Tuning a nanobody against ThiS

The target is the bacterial thiamine biosynthesis protein ThiS: MVSVTFTAHLQRHVDCPRHVLQAATLAEALEQVFKTSPRARGYLLDDQGALRAHVAVFIDGQRARDRQHLSDALRPDADVHVLQALTGG

The starting nanobody, numbered sequentially like the target, is: QVQLQESGGGLVQAGGSLRLSCTTSGFTGLYDEDSWFRQAPGEEREFVGAINNIDGSTDYADSVKGRFTISRDNAKNTFYLQMNSLKTEDTAVYYCAKEVVVLTGSKLELYNYWGQGTQVTVSS

All structures and binding changes here come from a computational model judging predicted interfaces, and none is measured.

The first mutant makes three swaps in the nanobody's CDR3, E99→R/V101→I/L108→I, and predicted binding is weaker. In the starting design, E99 rests against target T7 and A8 and hydrogen bonds to the A8 backbone, V101 meets target L83, and L108 lies on target F58 and H81. The mutant cannot be placed reliably on ThiS, so no single swap can be blamed. The starting design remains the parent, the best so far and the basis for comparison.

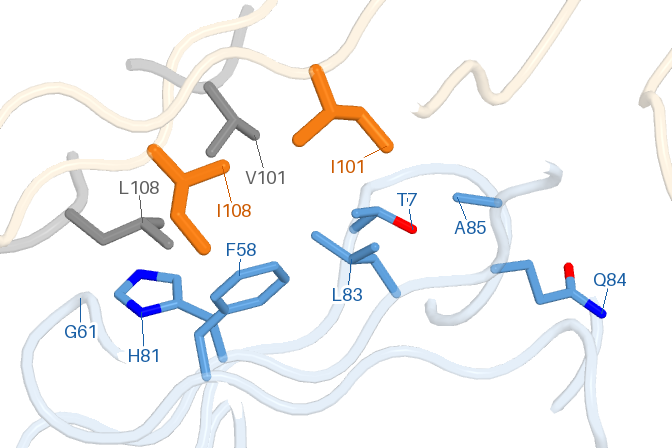
L108→I and V101→I near target F58, H81 and L83, with old side chains gray, new ones orange and target residues blue. The close-ups each come from a single predicted structure, whose polar contacts are dashed; the text follows the consensus of the predictions, so the two can differ.

N52→Q/E99→L/L108→Q, spanning CDR2 and CDR3, is predicted to destabilize the complex. The swaps lengthen the side chain that hydrogen bonds to target Q84, remove the carboxylate beside target A8, and put a polar amide where leucine covered target F58. Any of these could hurt, but the modelled pose is too uncertain to say which.

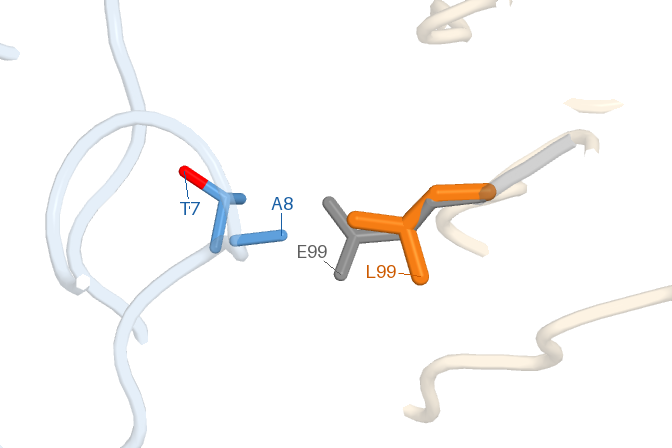
E99→L, overlaid on the parent's pose, beside target T7 and A8.

With L103→N in CDR3, predicted affinity increases. Leucine simply leans on target G61, whereas asparagine hydrogen bonds to its backbone. Glycine has no side chain to bury, so a polar partner for its main chain plausibly suits it better. The backbone of binder G105 also gains a hydrogen bond to target Q62, although V101 loses touch with target L83. This mutant becomes the parent.

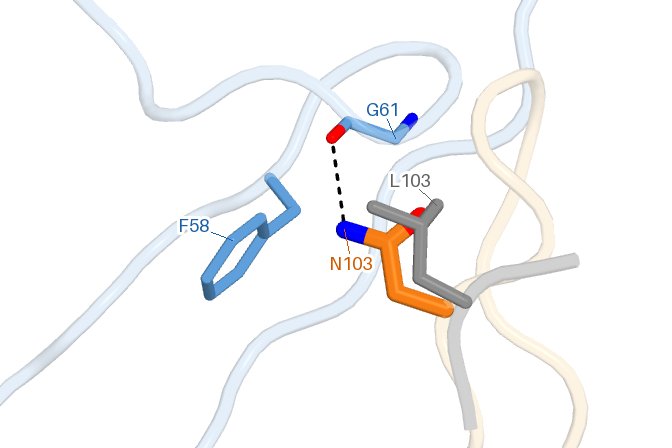
L103→N with target F58 and G61.

The CDR3 combination N103→V/G105→N/S106→R is strongly disfavored by the calculation. Valine trades the hydrogen bond to target G61 for packing against target F58. Position 105 lets go of target Q62, which R106 now engages instead. V101 regains target L83, but a hydrogen bond from the L108 backbone to target H81 disappears. The new contacts apparently cannot make up for the lost bonds.

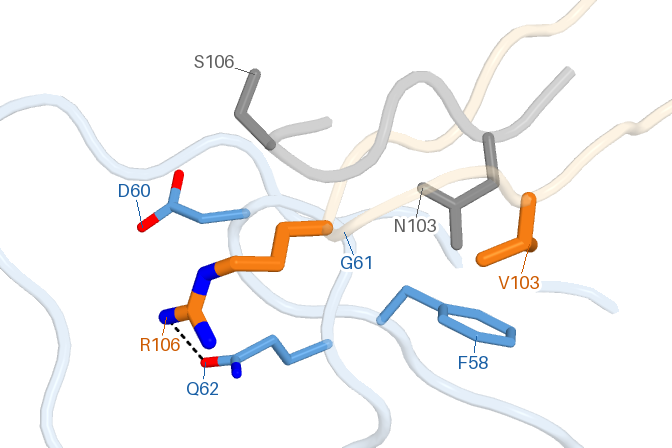
S106→R and N103→V among target F58, D60, G61 and Q62.

Predicted binding is much weaker for N103→L/S106→G/L110→E. Restoring leucine removes the hydrogen bond to target G61, and the binder's backbone bonds to target Q62 and H81 go too. G106 and E110 only graze ThiS, like the residues they replace. Glycine may loosen CDR3 and glutamate adds a charge with no firm partner, but their effects cannot be separated.

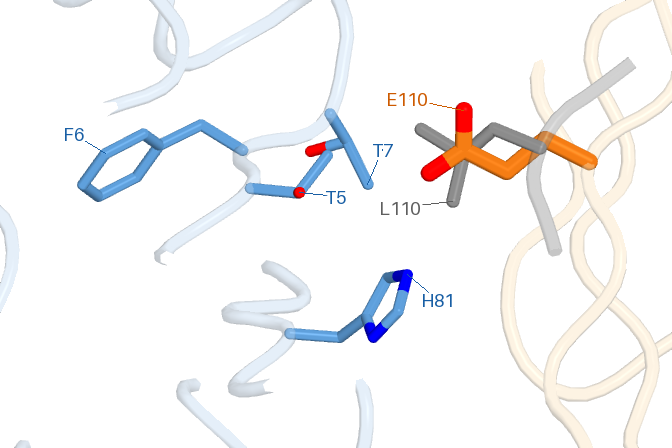
L110→E beside target T5, F6, T7 and H81.

D55→M in CDR2 leaves predicted affinity essentially unchanged. Aspartate hydrogen bonds to target Q84, while methionine finds no lasting contact. That bond seems to be worth little, perhaps because water can satisfy the same groups. The parent keeps D55.

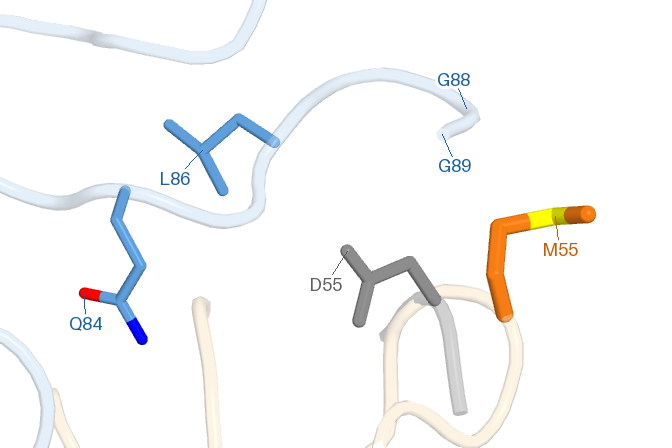
D55→M with target Q84, L86, G88 and G89.

S106→Y in CDR3 is predicted to boost binding. Serine and tyrosine both merely brush target D60 and G61, so the contacts do not explain the gain. The new parent carries Y106 along with N103.

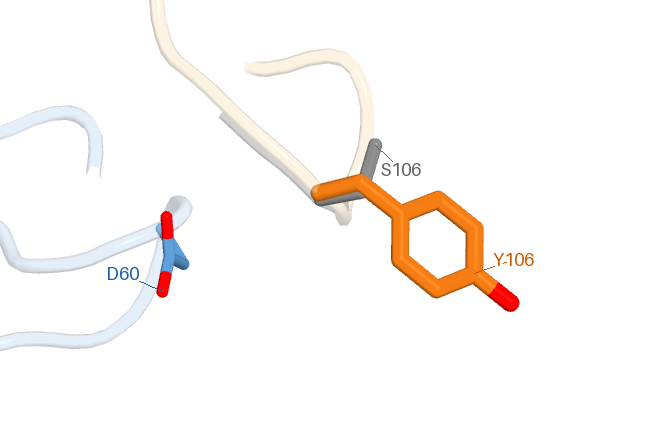
S106→Y near target D60.

For D55→L/N103→S/Y106→H, predicted affinity decreases sharply. Position 55 shifts its packing from target L86 to A85, and histidine stays as peripheral as tyrosine was. Serine at 103 loses the hydrogen bond to target G61, and the L108 backbone loses its bond to target H81. A looser CDR3 is a reasonable reading, though no swap is isolated here.

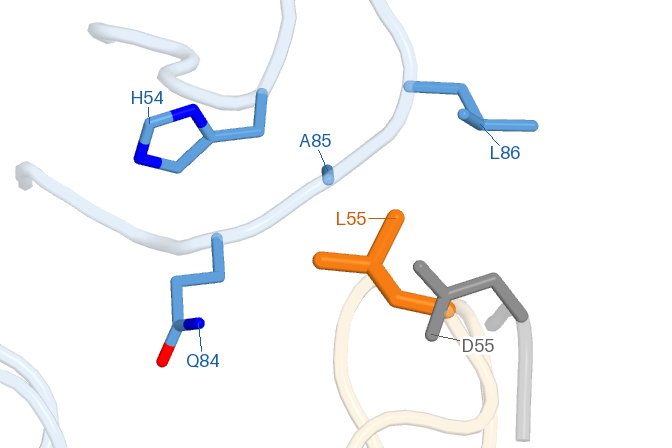
D55→L among target H54, Q84, A85 and L86.

V101→L in CDR3 is predicted to destabilize the complex considerably. Leucine still sits against target L83, but N103 no longer nestles against target G61, and the L108 backbone bond to target H81 is lost. The longer side chain may push the rest of the loop out of position, a reminder that keeping the chemistry does not guarantee keeping the fit.

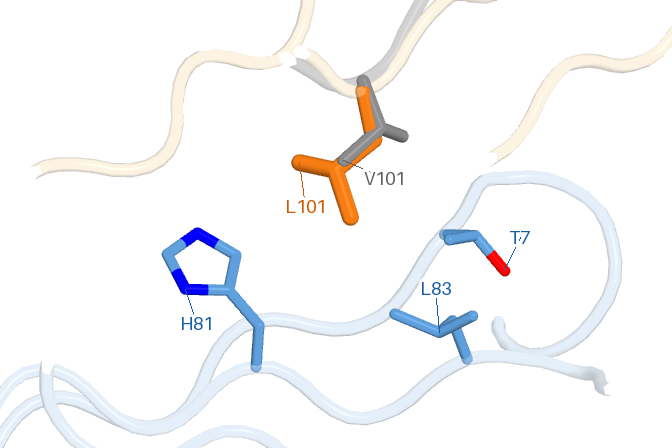
V101→L with target T7, H81 and L83.

On its own, E99→R makes predicted binding far weaker. Glutamate fits against target T7 and A8 and hydrogen bonds to the A8 backbone, while the arginine mutant has no dependable pose. A carboxylate is a good acceptor for a backbone NH, a role the arginine side chain cannot fill, and a positive charge may also be unwelcome near target R12.

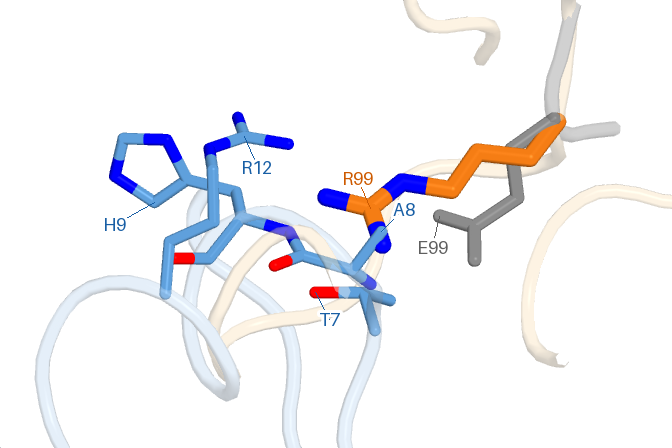
E99→R, overlaid on the parent's pose, with target T7, A8, H9 and R12.

The calculation heavily disfavors L108→A. The parent's leucine spans target F58 and H81, with its backbone bonded to H81. Once it is trimmed to a methyl group, the model cannot settle on how the proteins meet. This suggests that hydrophobic bulk over those rings helps anchor CDR3.

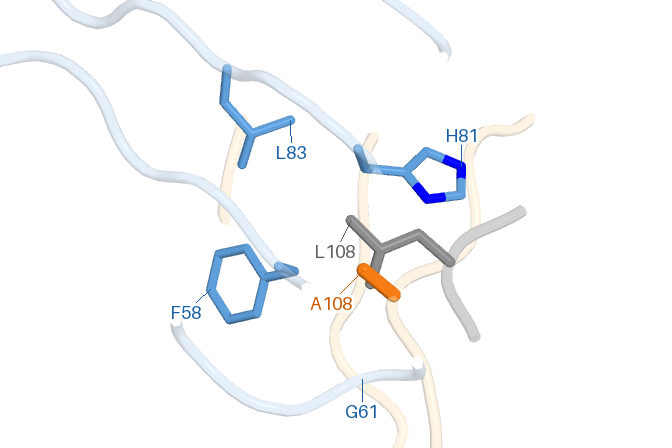
L108→A facing target F58, G61, H81 and L83.

N53→G in CDR2 is predicted to stabilize the complex. Neither residue holds a contact with ThiS, and the gains appear elsewhere: binder E33 hydrogen bonds to target H9, and binder I54 reaches target A85. Glycine allows backbone angles that other residues resist, which may let its neighbors settle closer. G53 joins the parent.

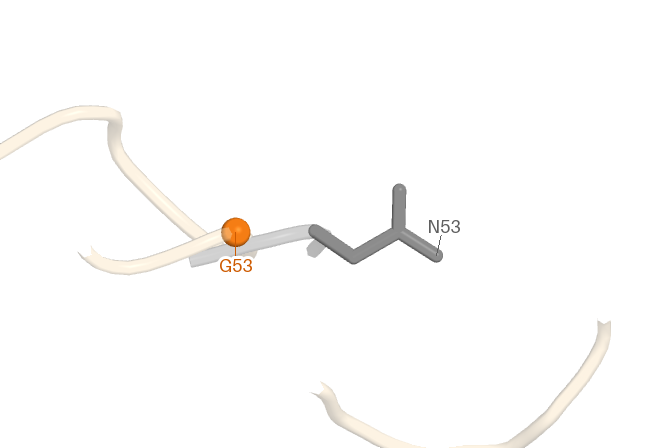
N53→G, with no target residue close enough to draw.

Next door, N52→S is predicted to diminish binding. Asparagine hydrogen bonds to target Q84, whereas serine makes no stable contact, probably because it is too short. The bond between binder E33 and target H9 is lost as well, and N52 stays.

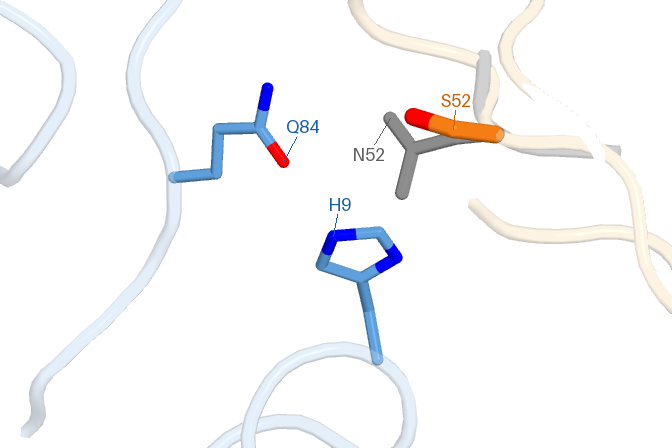
N52→S with target H9 and Q84.

Predicted binding is stronger with Y106→S/L110→Q/N112→Q in CDR3. L110 only skimmed the surface, but Q110 hydrogen bonds to the backbone of target F6 and to target H81. Binder K107 now rests on target D79 and the L108 backbone bonds to that same residue, while E33 loses its bond to target H9. Position 106 remains marginal, and 112 has no steady contact before or after. Glutamine at 110, able to both donate and accept hydrogen bonds, is an appealing explanation, but the gain belongs to the three swaps together. All are carried forward.

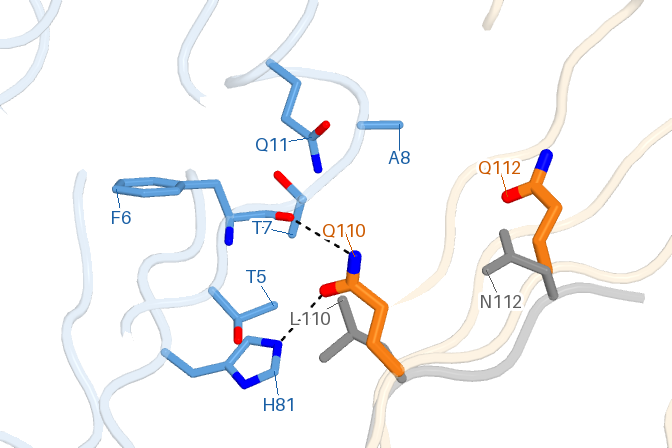
L110→Q and N112→Q near target T5, F6, T7 and H81.

After L108→S, predicted affinity decreases steeply. In this parent, leucine touches target F58, G61 and H81 and bonds through its backbone to target D79. Serine keeps only the H81 contact, and binder K107 comes away from D79. As with alanine, a small side chain seems unable to fill this site.

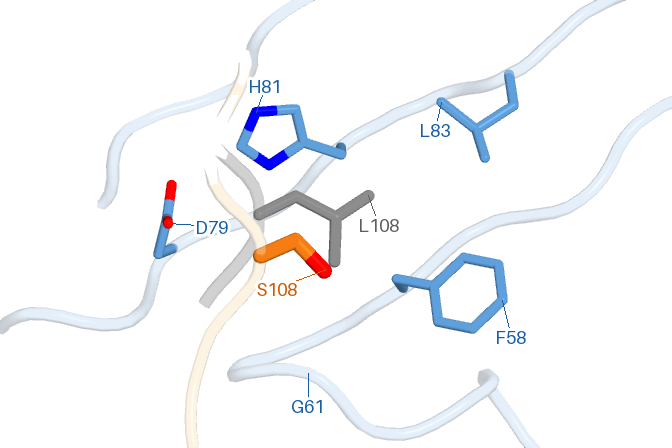
L108→S among target F58, G61, D79, H81 and L83.

N103→S, now tested alone, is disfavored by the calculation. Asparagine both lies against target G61 and hydrogen bonds to its backbone, while serine hardly reaches it. Binder L30 also loses contact with target L83. Polarity alone appears insufficient at 103, where the amide's reach probably matters too.

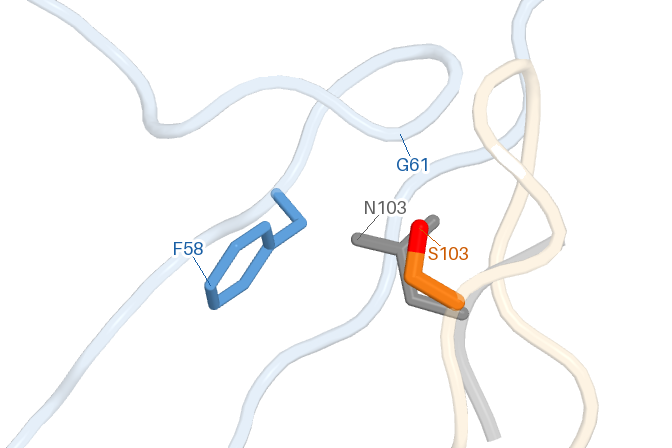
N103→S beside target F58 and G61.

A50→L/D59→I/L108→V, across CDR2 and CDR3, is predicted to diminish binding greatly. In the parent, A50 sits at the edge of target R12, and D59 forms a salt bridge with R12 and a hydrogen bond with target H13. The swaps add bulk beside that arginine, remove an acidic partner and shorten the side chain over target F58. No trustworthy pose emerges, so their separate costs are unknown.

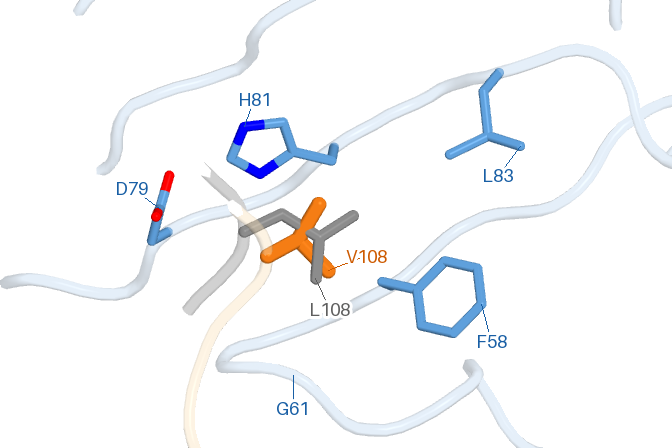
L108→V with target F58, G61, D79, H81 and L83.

With E33→Q in CDR1, predicted binding is much weaker. Glutamate forms a salt bridge with target R12, whereas glutamine just rests against target H9. The two side chains are nearly the same size and shape, so the negative charge is very likely what counts.

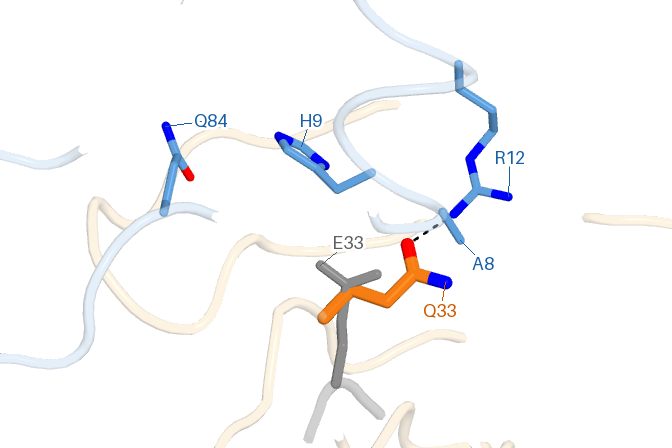
E33→Q near target A8, H9, R12 and Q84.

The best design overall carries N53→G/L103→N/L110→Q/N112→Q, with position 106 back at its original serine. Its predicted binding is far stronger than that of the starting nanobody, and its interface is modelled with confidence.

Its sequence is: QVQLQESGGGLVQAGGSLRLSCTTSGFTGLYDEDSWFRQAPGEEREFVGAINGIDGSTDYADSVKGRFTISRDNAKNTFYLQMNSLKTEDTAVYYCAKEVVVNTGSKLEQYQYWGQGTQVTVSS

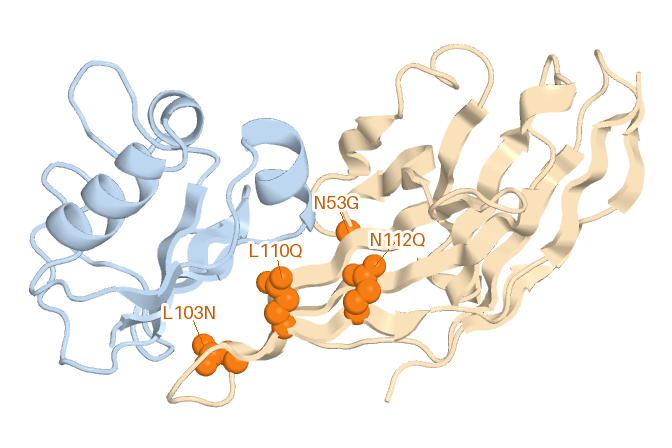
The whole final complex, with ThiS pale blue, the nanobody pale orange and side chains that differ from the start as orange spheres.

Against ThiS, the predictions favor acidic side chains facing the target helix from A8 to H13. Binder E33 and D59 pair with target R12, which framework F47 also touches, and binder E99 bonds to the target A8 backbone. Single swaps support the glutamates at 33 and 99, while D59 is changed only in combination.

On the target's strands, they favor closely fitted hydrophobic residues: leucine at binder 108 over target F58 and H81, and valine at binder 101 against target L83. Binder L30, Y31 and I54 add packing but are untested. Around this core, the favored design uses amides, with N103 at the target G61 backbone and, less cleanly isolated, Q110 between target F6 and H81. In CDR2, asparagine is preferred to serine at 52, and glycine at 53 seems to help indirectly.

The predictions argue against neutralizing binder E33, reversing the charge at 99, enlarging V101, shrinking L108, or giving up the hydrogen bond that N103 makes to the target backbone.